The target was a Tox-REase-7 domain-containing protein from Actinomycetes.

Target sequence: MAGVRAAGTTGESLAGIVKNTTRIPSASGKAAYRIPDELNSSVLGEVKNVGSLGYSSQIRDFHTYAVTNDLEFVLYVRPSTVFRGQLAQLEKYGGVTRVDVPGL

Starting minibinder sequence: EKAMIKFLETMSEKELERNDKRTEKMKDEAIAEVERSGSEEALELYKELSQIDDYIDYVLEKKRKARQ

In silico complex, binder last:
């Protein structure tokens, strides 16, 4: 089993993002805080190296923070990743920007 | 990923829900360590736990739909 740690670090490099360590509040209340992979003056971004992705409380918290702070909400995913349910709808209506990262 | 999802599929919905709560608590502890010390190991653990939560969420969704 290749190290999950190595895969996560590689994902940020492939996406071309600078690592963020700043926490944000969890509006859903499901956690004390969240740490998005990317957070700057214009973008809240998250690398999701998975085959299928839904509208989890984490994703909802990222989306809420991005809207509240006028940030673009970006998900860096595999070209093959399937967005499910409400997340697919969110993308369809422009609430999240999907960036396909070959090599994830 | 496939192996992890197969493993999670052997668990009951209640076991998955309990593990999801435990994982969220571990993520909170990891964030506290990142805040206190900037530990790369704690940040990496947080990201690993976040990915496991994505898998748990997927498997729970499948099991709940299968009960319809």
């Amino acid at each position: 089993m290749a190290g999950v740690r190595a895969a996560g670090t590689t994902g940020e490099s492939l996406a071309g993002i600078v690592k963020n360590t700043t926490r944000i509040p969890s509006a859903s209340g499901k956690a004390a805080y969240r740490i998005p992979d990317e957070l700057n003056s214009s973008v809240l971004g998250e690398v999701k190296n998975v085959g299928s992705l839904g509208y989890s409380s984490q994703i909802r918290d990222f989306h809420t923070y991005a809207v509240t702070n006028d940030l673009e909400f970006v998900l860096y995913v595999r070209p093959s990743t399937v967005f499910r349910g409400q997340l697919a709808q969110l993308e369809k209506y422009g609430g999240v920007t999907r960036v396909d990262v070959p090599g994830l | 990923e496939k192996a992890m999802i197969k493993f999670l599929e052997t668990m009951s919905e209640k076991e998955l829900e309990r593990n999801d709560k435990r994982t969220e608590k571990m993520k909170d502890e990891a964030i506290a360590e990142v805040e206190r010390s900037g530990s790369e190991e704690a940040l990496e653990l947080y990201k690993e736990l976040s990915q496991i939560d994505d898998y748990i969420d997927y498997v729970l969704e499948k099991k709940r739909k299968a009960r319809q």

All structures and outcomes described here were computed rather than measured, and real binding may differ.

## Trial 1: K47L+Q51D

K47L+Q51D came out far behind the starting design in the prediction. In the binder's third helix, K47 had formed salt bridges with target E12 and D37, and Q51 had hydrogen-bonded to the backbone of target N49. The variant could not be placed reliably. Leucine cannot pair with acids, and the new aspartate added negative charge nearby, so either edit may have contributed.

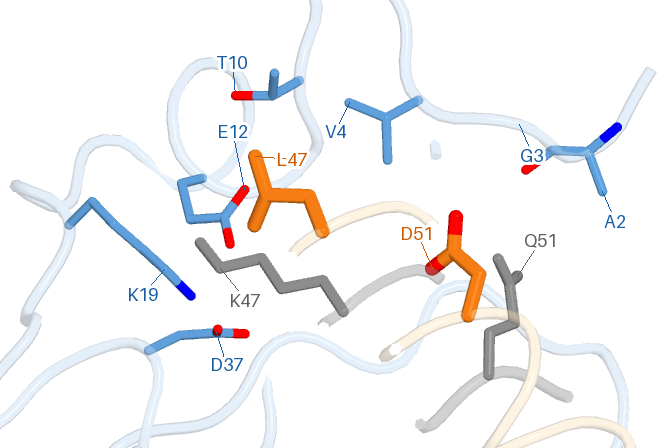
K47L+Q51D near target E12, K19 and D37, with old side chains in gray, new ones in orange and target residues in blue. The close-ups each come from a single predicted structure, whose polar contacts are dashed; a bond that most other predictions lack is treated as absent in the text.

## Trial 2: E35Q

With E35Q, the design fell far behind in the prediction. Binder E35, in the second helix, had rested against target R23 and formed a salt bridge with it. Glutamine kept the size but removed the charge, and no dependable binding arrangement emerged. This suggested that the charge pair helped position the binder.

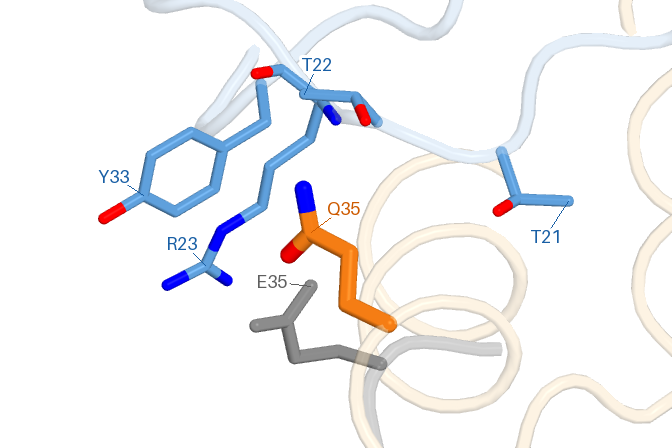
E35Q overlaid on the earlier pose, near target T21, R23 and Y33.

## Trial 3: Y55A

The prediction put Y55A far behind the starting design. The ring of binder Y55, in the third helix, had lain against V50 in a target loop. With alanine there, the binder's placement became uncertain, probably because a methyl group was too small to cover that nonpolar side chain.

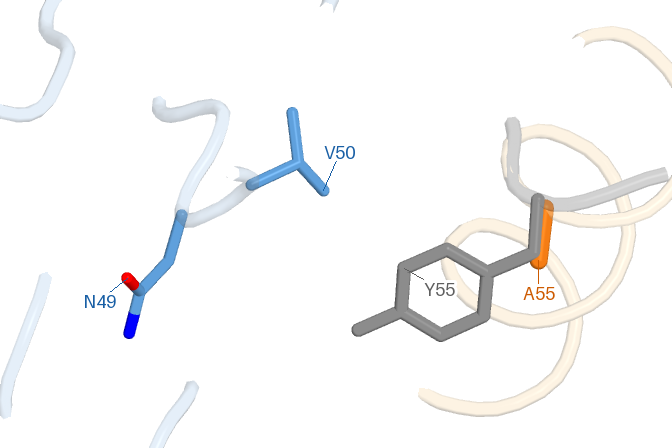
Y55A overlaid on the earlier pose, beside target N49 and V50.

## Trial 4: E40D+D53E

E40D+D53E came out ahead in the prediction and became the running best. Both edits changed the length of an acidic side chain in the third helix. Binder D40 kept the salt bridge that E40 had made with target K19, while position 53 had no lasting target contact before or after. The contacts did not explain the gain, and neither edit could be credited alone.

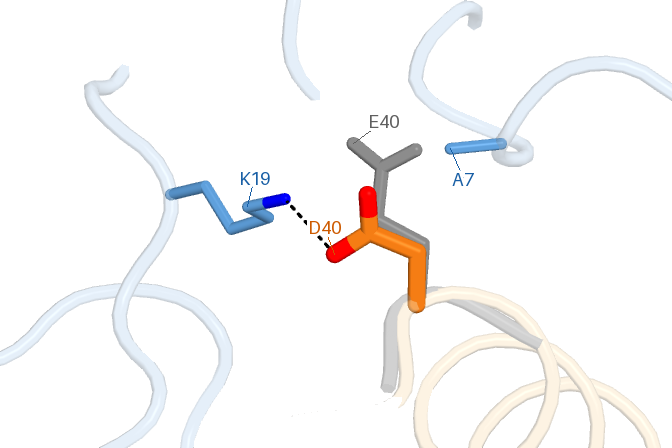
E40D shown with target A7 and K19.

## Trial 5: E1D+Y58R

E1D+Y58R landed far behind the running best in the prediction. Binder E1, in the N-terminal loop, had paired with target R78 and hydrogen-bonded to the backbone of target G51. Binder Y58 had pressed against target S52 and R84. No trustworthy pose remained. The shorter aspartate may have fallen short of its partners, or the new arginine may have been repelled by R84.

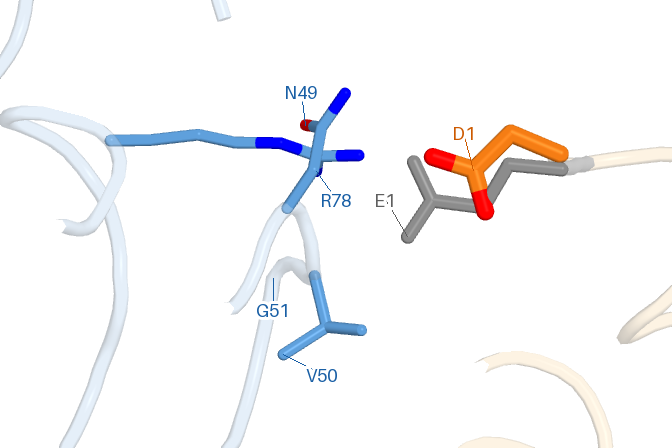
E1D overlaid on the earlier pose, near target V50, G51 and R78.

## Trial 6: K27D+S50L

For K27D+S50L, the prediction placed the design far behind. Binder K27 had sat close to the like charge of target R34, and binder S50 had hydrogen-bonded to target Q58. The variant's position on the target was unresolved. An aspartate near R34 looked electrostatically favorable, which made the bulky, nonpolar leucine the likelier cause, although the edits were not separated.

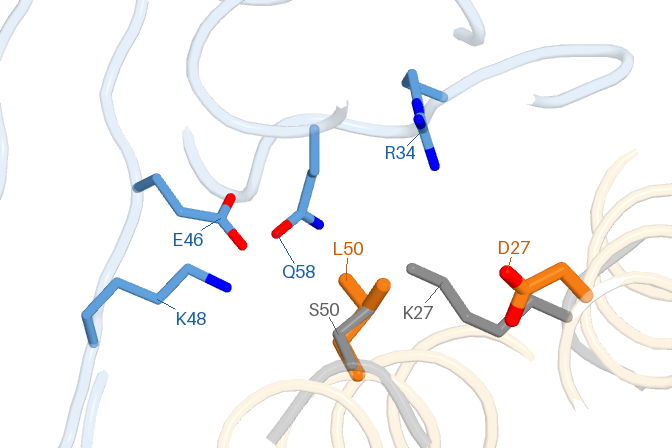
K27D+S50L overlaid on the earlier pose, with target R34, E46, K48 and Q58.

## Trial 7: I31T

I31T moved ahead in the prediction and was carried forward. In the second helix, binder I31 had contacted target Y33, R34 and I35. Threonine kept only the contact with I35, while binder Y46 gained packing against target R34. The smaller, more polar side chain may have suited this partly charged surface and let the neighboring tyrosine settle closer.

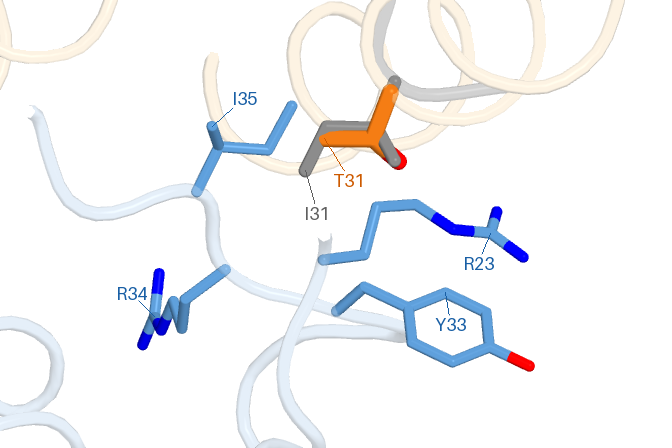
I31T among target R23, Y33, R34 and I35.

## Trial 8: E35L

E35L finished far behind the running best in the prediction. Leucine could in principle have preserved the glutamate's packing against target R23, but not its salt bridge, and the binder could no longer be docked with confidence. Together with E35Q, this indicated that neither a neutral polar group nor a hydrocarbon could stand in for the negative charge.

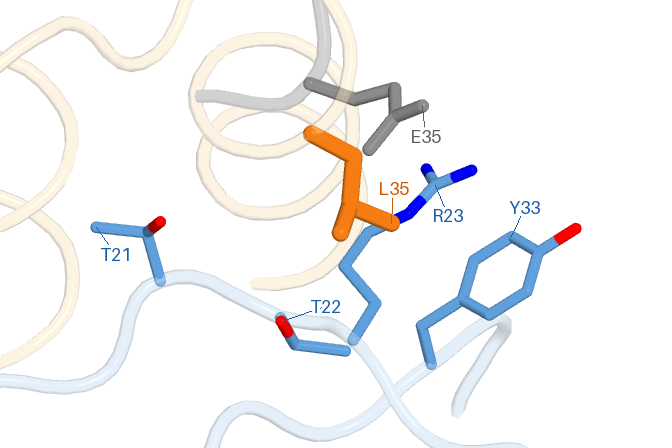
E35L overlaid on the earlier pose, near target T22, R23 and Y33.

## Trial 9: K27I+D40N

The prediction left K27I+D40N behind the running best. Binder I27 removed the like charge near target R34 but only grazed target A31, Y33 and R34. Binder N40 made a hydrogen bond to target K19 in place of the salt bridge.

Nearby, binder E24 lost its salt bridge with target R34 and came to rest against target K30, and binder D28 lost its packing against target A32. The lost charge pairs plausibly outweighed any relief from repulsion, but the cost could not be assigned to one edit.

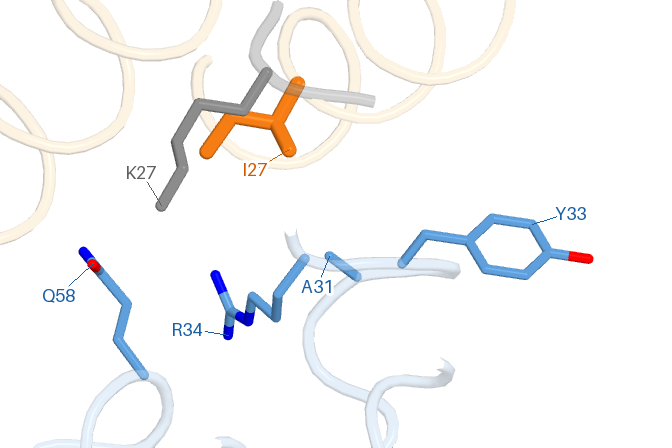
K27I beside target A31, Y33 and R34.

## Trial 10: Y58F+E61D

Y58F+E61D came out ahead in the prediction, and both edits entered the running best. Late in the third helix, binder F58 lay against target S52 and R84 as the tyrosine had, so the hydroxyl appeared dispensable. Binder D61 kept the glutamate's packing and salt bridge with R84, and binder D57 gained a salt bridge to the same arginine. An aromatic ring flanked by short acids seemed to suit R84, though the share of each edit was unknown.

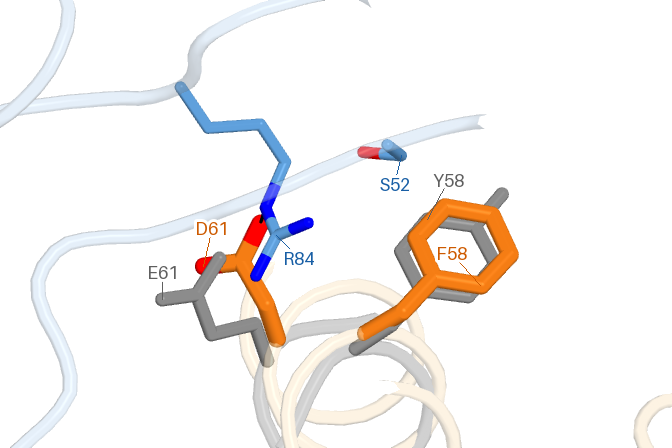
Y58F+E61D next to target S52 and R84.

## Trial 11: K25R+E35Q

K25R+E35Q trailed far behind in the prediction. Binder K25, in the second helix, had no persistent target contact, whereas E35 still formed its salt bridge with target R23. The variant had no well-defined placement. Since E35Q alone had done the same in the starting design, the missing charge was the simplest explanation.

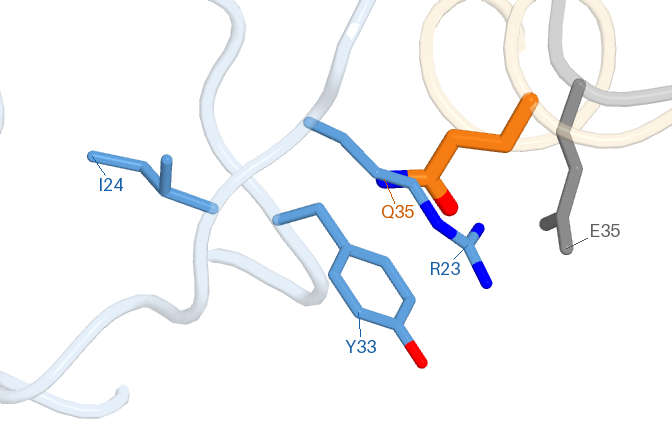
E35Q overlaid on the earlier pose, with target R23, I24 and Y33.

## Trial 12: E29A+E35Q

With E29A+E35Q, the design dropped far behind in the prediction. Binder position 29 made no stable target contact as either residue. The binder shifted on the target, leaving Q35 without the contacts that E35 had made with target R23, and binder F58 came away from target R84. Losing the charge at position 35 therefore seemed to affect even distant parts of the interface.

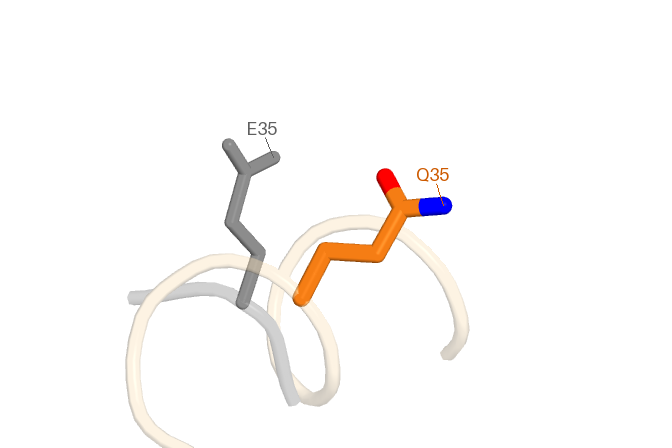
E35Q with the old binder overlaid on the new pose, where no target residue was close enough to be drawn.

## Trial 13: D40E+E44D

D40E+E44D came out about level in the prediction, and the running best was retained. Binder E40 formed the same salt bridge with target K19 as D40 had, and binder D44 only brushed target T9, like the glutamate before it. Either acid appeared able to reach the flexible lysine from position 40.

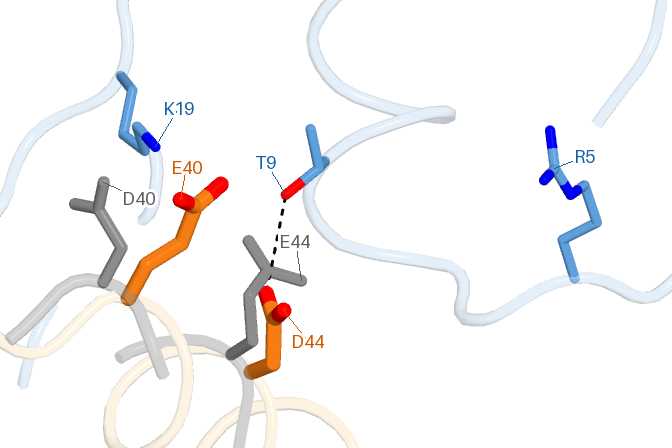
D40E+E44D near target R5, T9 and K19.

## Trial 14: E44D+K47A

The prediction placed E44D+K47A far behind. Binder K47 had bridged to target E12 and D37, and E44 had lightly touched target T9. The binder moved to a different pose in which neither new residue held a contact, and binder D40 lost its salt bridge with target K19. Because E44D had been tolerated in the previous trial, removal of the lysine was the more likely cause.

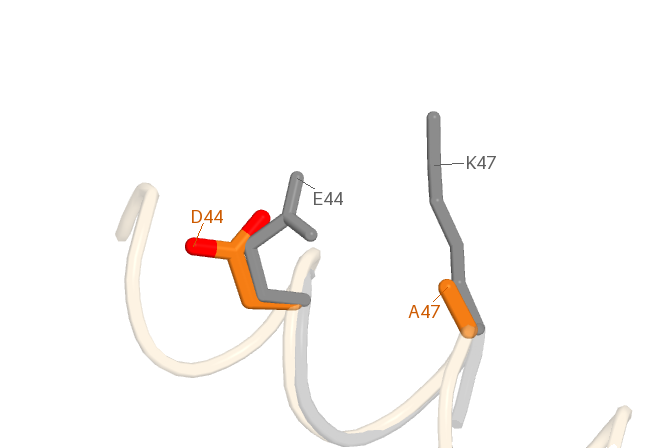
E44D+K47A with the old binder overlaid on the new pose, where no target residue was near enough to be drawn.

## Trial 15: E44V+Q51T

E44V+Q51T pulled ahead in the prediction and became the running best. Binder V44 gave up the marginal contact with target T9. Binder T51 lost the glutamine's hydrogen bond to the backbone of target N49 and only skimmed target V50.

The new contacts arose elsewhere in the third helix. Binder D54 gained a hydrogen bond to target Q58, and binder S50 now bonded to Q58 through its backbone instead of its side chain. The smaller residues may have let the helix seat differently, but neither edit was tested alone.

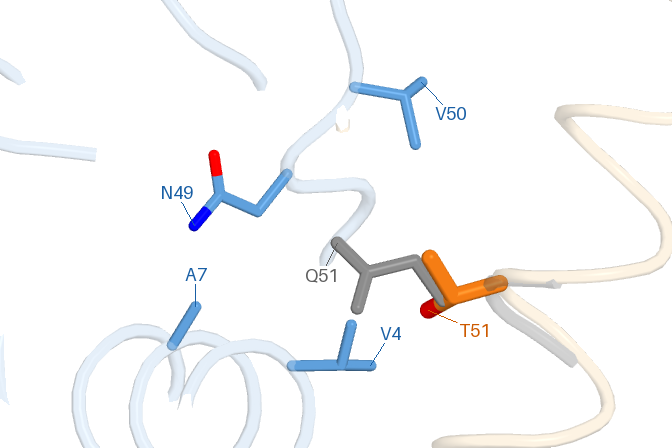
Q51T shown with target V4, A7, N49 and V50.

## Trial 16: Y46W+S50H

Y46W+S50H ended far behind the running best in the prediction. Binder Y46 had nestled against target R34 and I35 and hydrogen-bonded to the backbone of I35, while S50 lay close enough to target Q58 for a backbone hydrogen bond. The variant could not be positioned with any certainty. Both edits added bulk, and tryptophan lacked the tyrosine's hydroxyl, so crowding or a lost hydrogen bond could have been responsible.

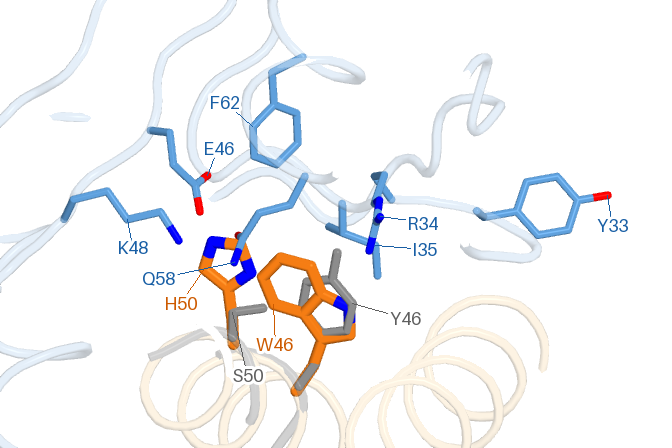
Y46W+S50H overlaid on the earlier pose, among target R34, I35, K48 and Q58.

## Trial 17: D28F+Y55W

In the prediction, D28F+Y55W came out far behind. Binder D28 had lain against target A31 and A32 and hydrogen-bonded to the backbone of A32. Phenylalanine contacted target A32 and Y33 but could not make that bond. Binder W55 made only glancing contact with target V50, against which the tyrosine had packed.

Binder Y46 also lost its contact with target R34, and binder S50 and D54 lost their hydrogen bonds to target Q58. One or both of the larger rings may have disturbed the seating of the third helix.

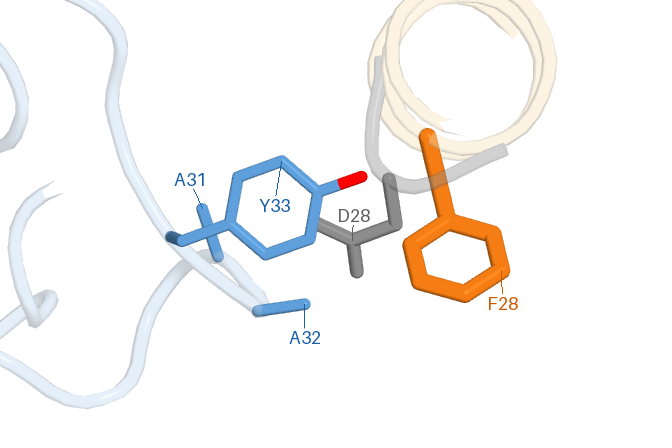
D28F beside target A31, A32 and Y33.

## Trial 18: D57Y

D57Y fell behind in the prediction. Binder D57 had formed a salt bridge with target R84. The tyrosine instead lay along target G54, Y55 and S56 and hydrogen-bonded to the backbone of target Y55.

Binder Y46 lost its packing against target R34, binder D54 lost its bond to target Q58, and binder S50 returned to bonding Q58 through its side chain. The new surface contact apparently did not make up for the lost charge pair and these rearrangements.

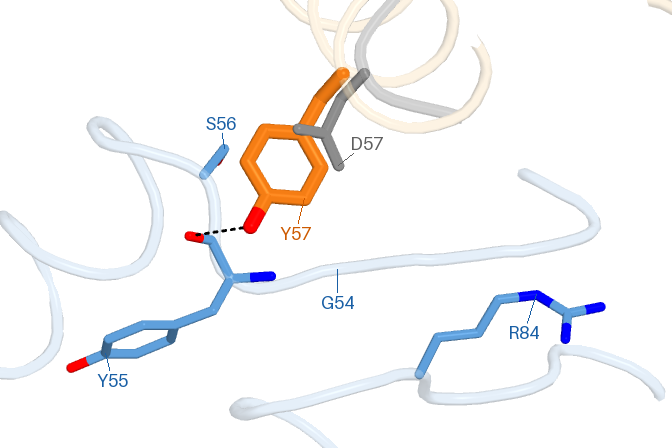
D57Y with target G54, Y55, S56 and R84.

## Trial 19: F58K

The prediction put F58K behind the running best. Binder K58 still touched target S52 and R84, so the contact partners were unchanged. The difference was probably chemical, since a flat ring that could lie against the arginine had given way to a flexible chain of like charge. The earlier result with Y58R, although it included a second edit, was consistent with this.

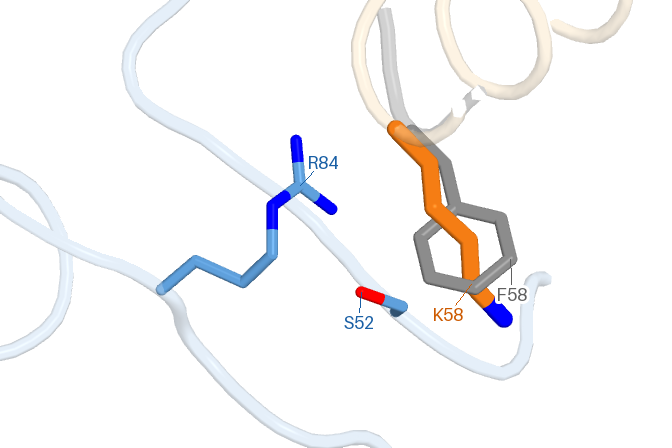
F58K next to target S52 and R84.

## The final design and the target's preferences

The best design overall was that of trial 15, carrying I31T+E40D+E44V+Q51T+D53E+Y58F+E61D. It came out far ahead of the starting design in the prediction, and its interface was modelled with confidence.

Final sequence: EKAMIKFLETMSEKELERNDKRTEKMKDEATAEVERSGSDEALVLYKELSTIEDYIDFVLDKKRKARQ

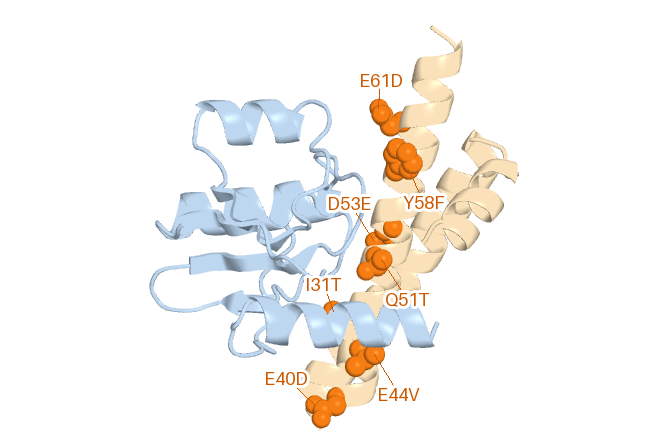
The final complex, with the target in pale blue, the binder in pale orange and the side chains that differ from the start as orange spheres.

The predictions favored charge pairs spread along the interface. The clearest case was glutamate at binder position 35, facing target R23. Acids also suited binder position 40, opposite target K19, and positions 57 and 61, around target R84. Binder E1, E24 and D54 paired with target R78, R34 and K48, respectively, but were not tested in isolation. Lysine appeared preferable at binder position 47, where it finally bridged to target D37 and E46.

Among these charges, the predictions favored aromatic rings of moderate size: binder Y55 against target V50, phenylalanine or tyrosine at position 58 against target S52 and R84, and probably Y46 against target R34 and I35. Binder V34, L43 and the smaller T31 also covered I35. Compact polar residues appeared to suit binder positions 28 and 50, near target A32 and Q58, although that evidence came from paired edits.

The predictions disfavored neutralizing the charges at binder positions 35 and 57, and probably 40 and 47, as well as cutting Y55 down to alanine or placing a positive charge at position 58. Variants with bulkier residues at positions 28, 46, 50 or 55 also fell far behind. The changes that came out ahead were modest in size, mostly toward smaller side chains, and kept the main charge pairs intact.